Side-chain swaps in a minibinder designed against an intracellular proteinase inhibitor

Target, the Salisediminibacterium halotolerans inhibitor (possibly one domain of it): MRRLLDLVILTFFLTACGEAEENYEKQKSGTLEHEGLLMETKIEHRDDETEISIQVTNKSDHPESFTISDGHAFDIRLLDEKGNVQYDFAEGKMFTQAVITEELESDETHEWTETLPADVYRNEKIAAAEVTVRIDEWRGNAVTDDDLRIEKPWDL

Starting binder, 87 residues: QEFLSPEEEQRLFDEMIDLMIEEGIEVEVDRERREIILDLDPEQYEKMRRIHERFGVDMSGVPPSKIIFQMGPDFLAEIARRLRRRQ

Co-folded model of the target and the binder:
């Protein structure tokens, strides 16, 4: 009777541990999949700049669409070792108010690229880049920022 | 946080359209909805991006495509504020 409760507790801990390790590996890899949309972030450090690539790929076997309802299609925040924001792409910006629907064929990729000059991060102890894709709809369903957000180690 | 009168909104909307036309950008206008409908080729897209840059308006999330720009009261009020600051 008590041994059944102990087994249930152990199973719960093992499941929670495995899920946490899997999420950590996904964050480190810089990839995330939401409803057949694959989000991928790549960081390429150079001498005086860093290029951040943000890709979304339709992993379904038929054409799908996404909707952007304003020009604020992505965010980039650089976090220090304490988690404080040292750079925010959106800070002080006004975004255009553009309405766009994009269609992706199966395995087709849409990419955004942002280049950060080194003076944005060189004098800060940056630990991670938090990258968000801010589309309003995917396959006719609402998407929130939490659905398409990756925190990738900075490794500089 | 200042709002524009309807007359000021109309003037600013028309001035932004005139700026696009001066650059050679073909525009389709829906005045009731305060919308500007564009189908930008790469050269026209770059001209539009430079217009946006002059007002500190970011366009980096928008690909060259058929675009509907929505010029709502809050957007026009912020543009007016930025124009006053630049003098």

The site comprises a target loop spanning Gly92 to Thr96, the strand running on from Gln97 to Glu102, and nearby residues including His110 and Trp112. The binder pairs its third strand with that strand, while its second and third helices and a loop lie alongside. All structures and changes in binding described here come from computation, not experiment. Each variant is made from, and compared with, the best design so far. Swapped residues always belong to the binder.

Variant 1 changes valine 27 to alanine and isoleucine 79 to leucine. Val27, in a loop, has no stable contact with the target, while Ile79, in the third helix, rests against target Met94. The pair is predicted to improve binding greatly, and both swaps are kept. Ala27 stays clear of the target and Leu79 still meets Met94. Leucine generally suits helices better than isoleucine, but the contacts do not explain the gain or assign it to either swap.

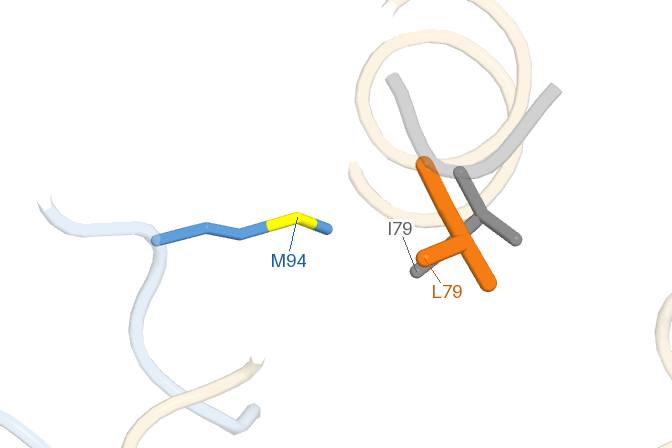
Isoleucine 79 to leucine beside target Met94, with the old side chain gray, the new one orange and the target's residues blue. Dashes in these pictures mark polar contacts in a single prediction; the description keeps to bonds found in a majority of the models.

Variant 2 changes glycine 56 to phenylalanine, at a loop position that only grazes target Met94. It is predicted to bind much worse. The ring adds no real contact, and the loop may need a backbone shape that glycine adopts more easily.

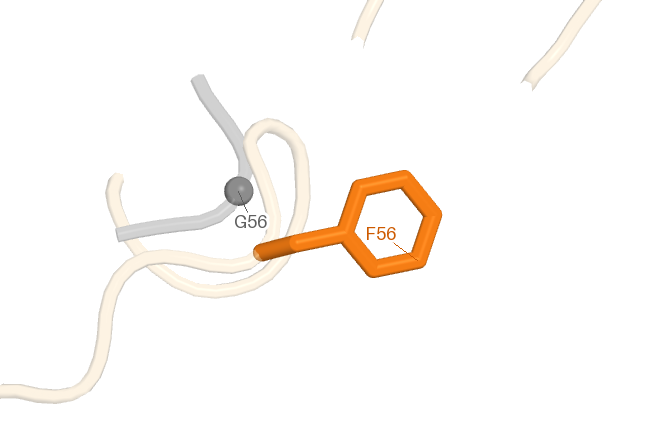
Glycine 56 to phenylalanine, with no target residue near enough to be drawn.

Variant 3 changes phenylalanine 69 to tyrosine and leucine 79 back to isoleucine. Phe69, in the third strand, lies against target Thr96 and Ala98, and Leu79 against Met94. Binding is predicted to be strongly impaired. Ile79 still touches Met94, but Tyr69 loses Ala98, and binder His52 and Asp58 lose their hydrogen bonds to Thr96. The added hydroxyl may disturb the fit around Thr96, although either swap could be responsible.

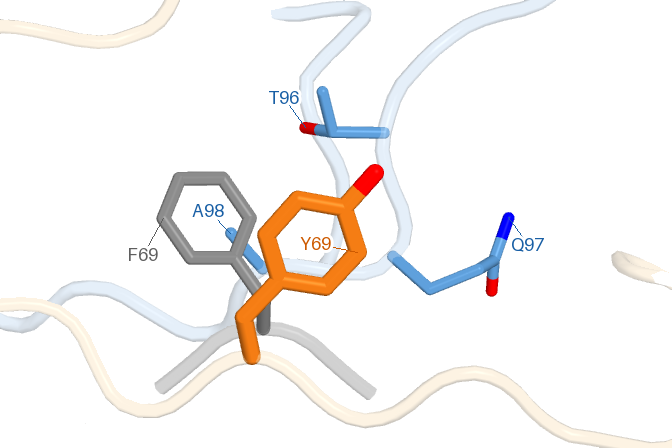
Phenylalanine 69 to tyrosine, with target Thr96, Gln97 and Ala98.

Variant 4 changes serine 65 to glutamine and phenylalanine 75 to leucine. Ser65, in the loop, brushes target Ile100 and Glu102, while Phe75, in the third helix, covers Met94, Thr96 and Gln97. By the model, this variant is far less likely to bind, and no reliable complex emerges. Loss of the broad ring is a plausible cause, though this pair cannot establish it.

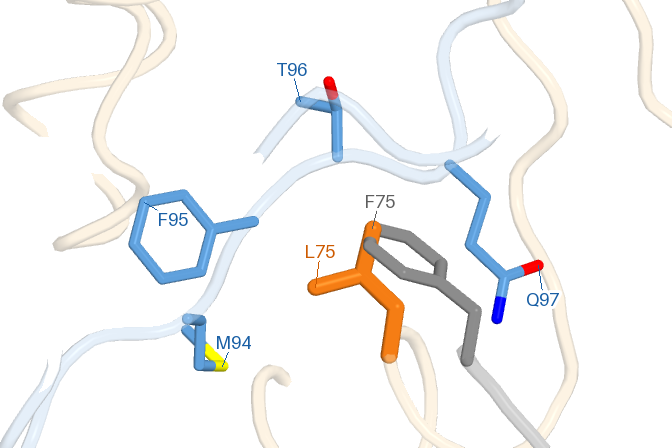
Phenylalanine 75 to leucine, with target Met94, Phe95, Thr96 and Gln97.

Variant 5 changes isoleucine 67 to arginine, where the third strand touches target Ile100. The swap is predicted to be deleterious. Arg67 finds no lasting contact, and binder Gln70 comes away from target Val99. A long, charged side chain is probably a poor partner for hydrophobic Ile100.

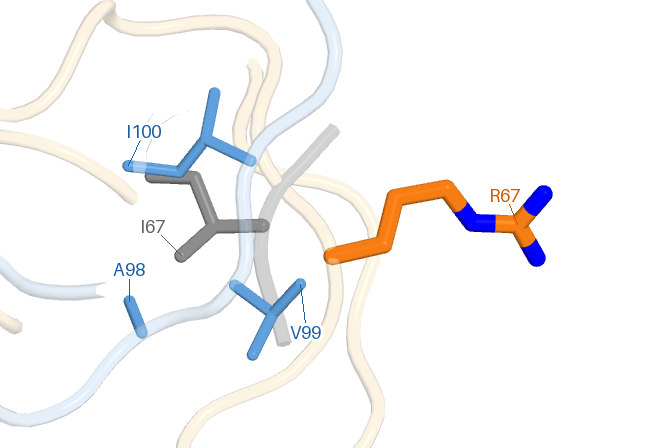
Isoleucine 67 to arginine, with target Ala98, Val99 and Ile100.

Variant 6 combines phenylalanine 69 to tyrosine with glutamate 78 to lysine. Phe69 contacts target Thr96 and Ala98, and Glu78, in the third helix, contacts Met94. Much weaker binding is predicted. Both new residues keep those partners, but binder Met59 loses Thr96. The charge reversal may contribute, yet both Tyr69 variants lose contacts at Thr96, which casts suspicion on the hydroxyl.

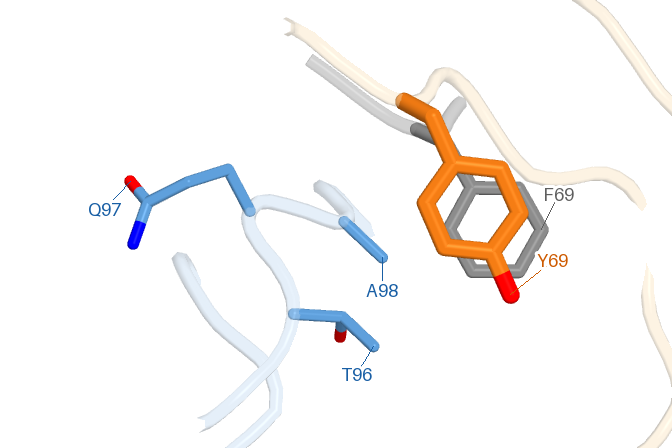
Phenylalanine 69 to tyrosine, shown beside target Thr96, Gln97 and Ala98.

Variant 7 changes phenylalanine 75 to tryptophan and leucine 79 to isoleucine. Both original residues touch target Met94, and Phe75 also reaches Thr96 and Gln97. The variant is predicted to bind worse. Ile79 retains Met94, and Trp75 retains Met94 and Gln97 while adding a hydrogen bond to the Phe95 backbone. However, Trp75 leaves Thr96, and binder His52 and Asp58 lose their hydrogen bonds to it. The larger ring may shift this region, but variant 3, which shares Ile79, loses the same bonds.

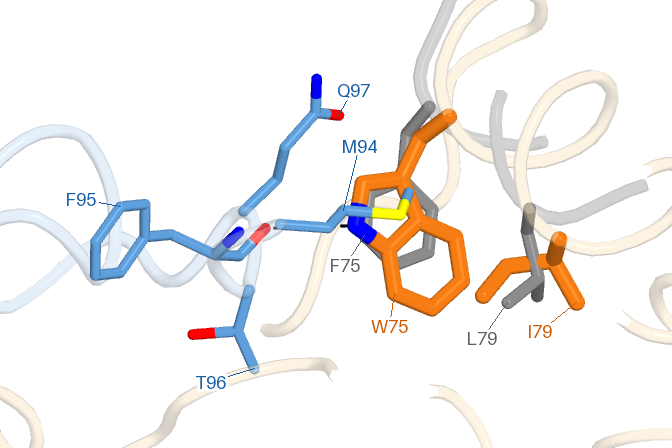
Phenylalanine 75 to tryptophan and leucine 79 to isoleucine, with target Met94, Phe95, Thr96 and Gln97.

Variant 8 changes aspartate 58 to phenylalanine and lysine 66 to methionine. Asp58, in the loop, forms a salt bridge with target Lys93, leans on Lys93 and Phe95, and makes backbone hydrogen bonds with Met94 and Thr96. Lys66, in the third strand, only skims Val99 and Ile100. The pair is predicted to impair binding severely, and the binder's placement becomes uncertain. Phenylalanine cannot form the salt bridge, which may be part of the reason.

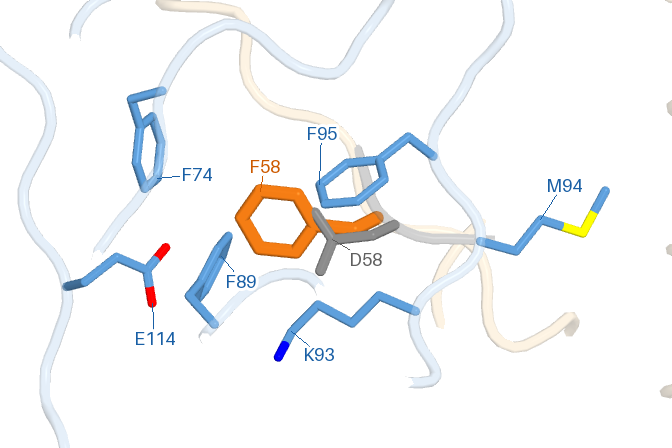
Aspartate 58 to phenylalanine, among target residues including Phe89, Lys93, Met94 and Phe95.

Variant 9 changes isoleucine 68 to glutamine and phenylalanine 69 to asparagine. Binder Ile68 pairs through its backbone with target Val99, and Phe69 contacts Thr96 and Ala98. The result is predicted to bind far more weakly. Gln68 preserves the pairing, but Asn69 touches only Ala98. Thr96 also loses its hydrogen bonds with binder His52 and Asp58 and its contact with Met59. Small, polar asparagine may leave a gap, and either swap could destabilize the strand.

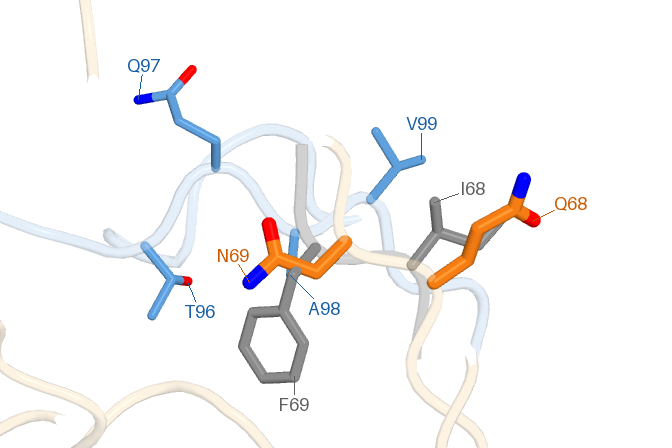
Isoleucine 68 to glutamine and phenylalanine 69 to asparagine, with target Thr96, Gln97, Ala98 and Val99.

Variant 10 changes methionine 59 to leucine and leucine 79 to phenylalanine. Met59, in the loop, sits against target Thr96, and Leu79 against Met94. These swaps are predicted to be highly deleterious, leaving no dependable binding arrangement. Both positions stay hydrophobic, so the trouble may be shape, from branching at 59 or bulk at 79.

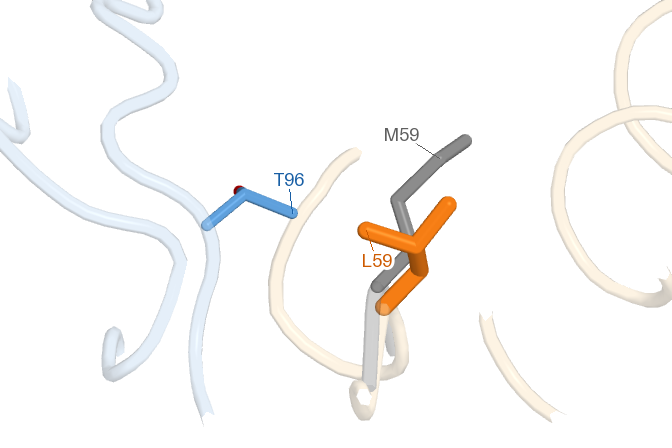
Methionine 59 to leucine, with target Thr96.

Variant 11 changes glycine 61 to tryptophan and glutamate 78 to valine. The loop backbone at Gly61 hydrogen-bonds to target Trp112, and Glu78 touches Met94. The model finds binding much less likely and cannot place the binder with confidence. Tryptophan may crowd the loop's close approach to the target, and valine is a poor helix former, so either could be at fault.

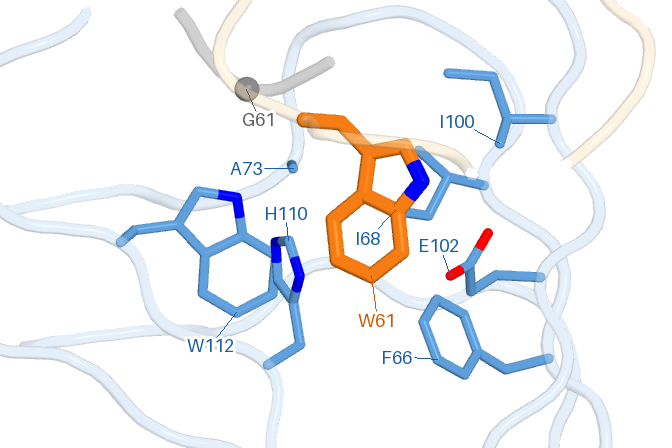
Glycine 61 to tryptophan, among target residues including Ile100, Glu102, His110 and Trp112.

Variant 12 changes serine 65 to glycine, at the loop position that lightly touches target Ile100 and Glu102. It is predicted to bind more tightly and becomes the best design so far. Gly65 makes no stable target contact, so the benefit is probably indirect, perhaps an easier turn into the third strand.

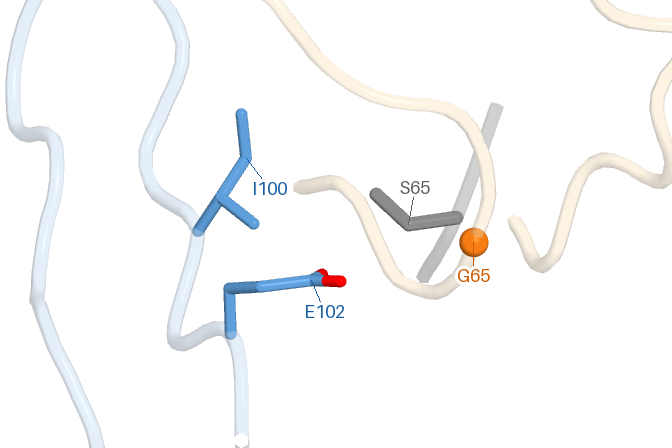
Serine 65 to glycine, with target Ile100 and Glu102.

Variant 13 changes phenylalanine 75 to methionine and arginine 82 to tyrosine. Phe75 spans target Met94, Thr96 and Gln97, while Arg82, further along the helix, touches Met94 and hydrogen-bonds to the Gly92 backbone. Predicted binding is much worse, with no well-defined complex. Flexible methionine may be a poor substitute for a flat ring, though Tyr82 could contribute.

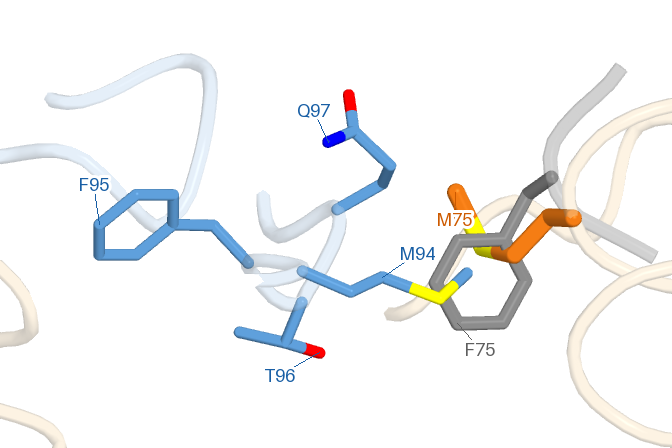
Phenylalanine 75 to methionine, with the variant overlaid on the earlier design's pose beside target Met94, Phe95, Thr96 and Gln97.

Variant 14 changes isoleucine 67 to valine and arginine 82 to histidine. Ile67 contacts target Ile100, and Arg82 contacts Met94 and the Gly92 backbone. Together the swaps are predicted to be beneficial, and both are carried forward. Val67 keeps Ile100, and His82 keeps Met94 without the bond to Gly92. Binder Gln70 gains side-chain contact with target Gln97, while binder Val62 loses Ala98. Valine, still hydrophobic and suited to a strand, may let the strands settle closer, but neither swap is tested alone.

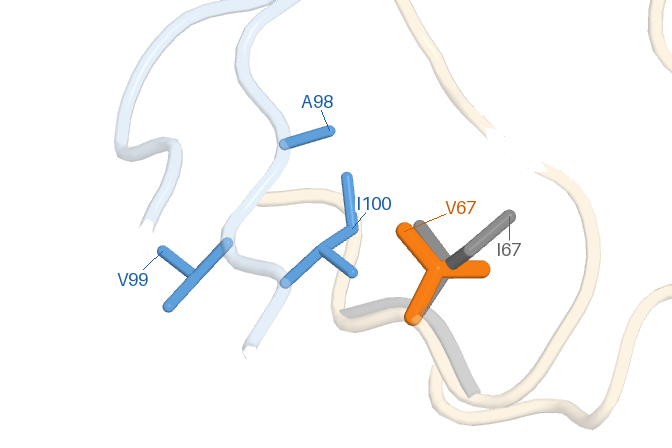
Isoleucine 67 to valine, with target Ala98, Val99 and Ile100.

Variant 15 changes aspartate 58 to serine and glutamate 78 to tryptophan. Asp58 engages the target from Lys93 to Thr96, and Glu78 touches Met94. A large loss of binding is predicted, and the binder has no trustworthy position. Serine lacks the charge to pair with Lys93, and tryptophan may crowd the helix face around Met94.

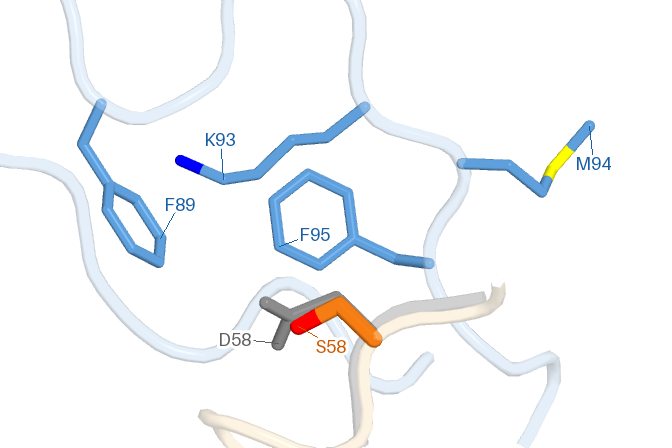
Aspartate 58 to serine, with target Phe89, Lys93, Met94 and Phe95.

Variant 16 changes aspartate 58 to leucine and histidine 82 to isoleucine. Asp58 supplies the salt bridge to target Lys93, and His82 rests on Met94. This variant is predicted to bind far worse. Leu58 touches Lys93 and Phe95 and keeps the backbone bonds, Ile82 meets Met94, and binder Gly61 gains a backbone bond with target Gly71. The salt bridge is gone, however, and binder Pro63 and Leu79 lose target Ile68 and Met94, respectively. Leucine is close to aspartate in size, so charge may be what matters, although Ile82 confounds the comparison.

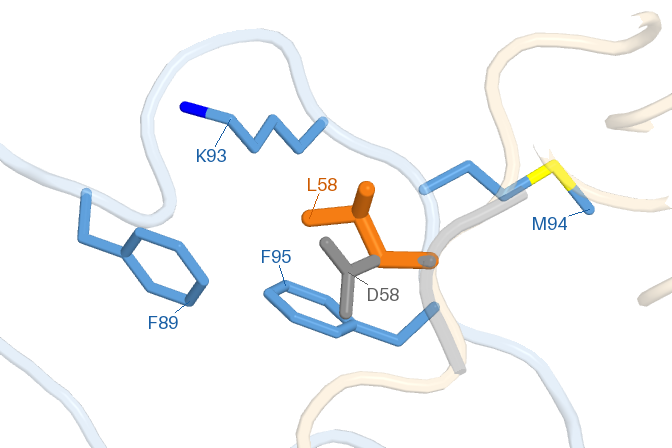
Aspartate 58 to leucine, with target Phe89, Lys93, Met94 and Phe95.

Variant 17 changes valine 62 to alanine, where the loop lies against target Ile100. The swap is predicted to impair binding greatly. Ala62 makes only glancing contact with target Gly71, Ala98 and Ile100, and binder Pro63 loses target Ile68. Valine's methyl groups probably fill a hydrophobic space and steady the neighboring proline.

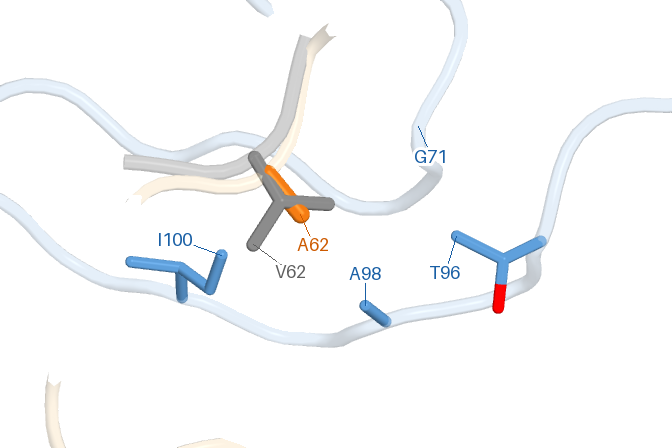
Valine 62 to alanine, with target Gly71, Thr96, Ala98 and Ile100.

Variant 18 changes phenylalanine 75 to leucine alone, replacing the ring that covers target Met94, Thr96 and Gln97. By the model it is far less likely to bind, and no convincing complex forms. This swap could therefore account for variant 4 by itself. Hydrophobicity seems insufficient here without a broad aromatic face.

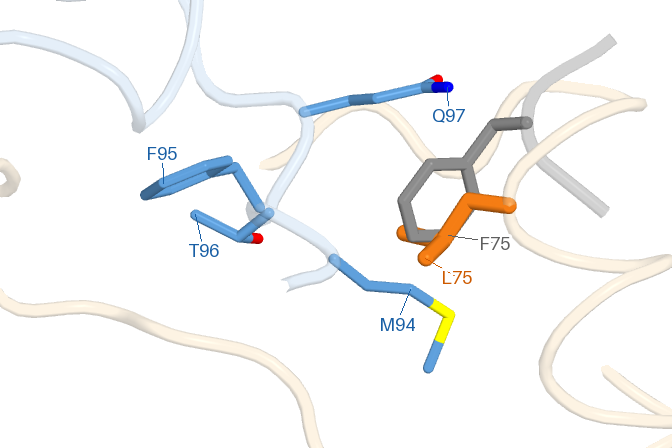
Phenylalanine 75 to leucine, shown beside target Met94, Phe95, Thr96 and Gln97.

The best design overall is variant 14, which carries Ala27, Gly65, Val67, Leu79 and His82. It is predicted to bind far better than the starting design, and its interface is modelled with confidence.

Final binder: QEFLSPEEEQRLFDEMIDLMIEEGIEAEVDRERREIILDLDPEQYEKMRRIHERFGVDMSGVPPGKVIFQMGPDFLAELARHLRRRQ

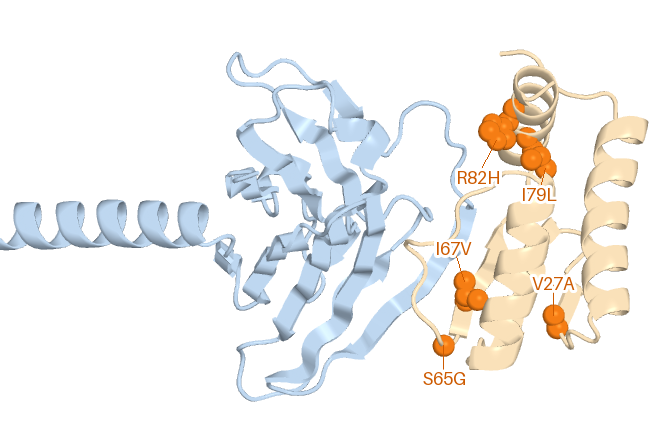
The whole final complex, with the target pale blue, the binder pale orange and the side chains that differ from the start as orange spheres.

For this target, the predictions favor backbone pairing from binder positions 68 and 70 to target Val99 and Gln97, with close packing on either side. Single swaps support phenylalanine at 75 over target Met94 to Gln97, valine at 62 and a branched hydrophobic residue at 67 against Ile100, and glycine at loop positions 56 and 65. Paired swaps suggest, less firmly, aspartate at 58 for target Lys93, phenylalanine at 69 and methionine at 59 beside Thr96, glycine at 61 near Trp112, and Glu78, Leu79 and His82 around Met94. The predictions argue against shrinking the side chain at 62, placing arginine at 67, or losing the ring at 75. They also tend to disfavor removing the charge at 58, adding polar groups at 69, introducing bulky rings into the loop, and disturbing the hydrogen bonds that binder His52 and Asp58 make with target Thr96.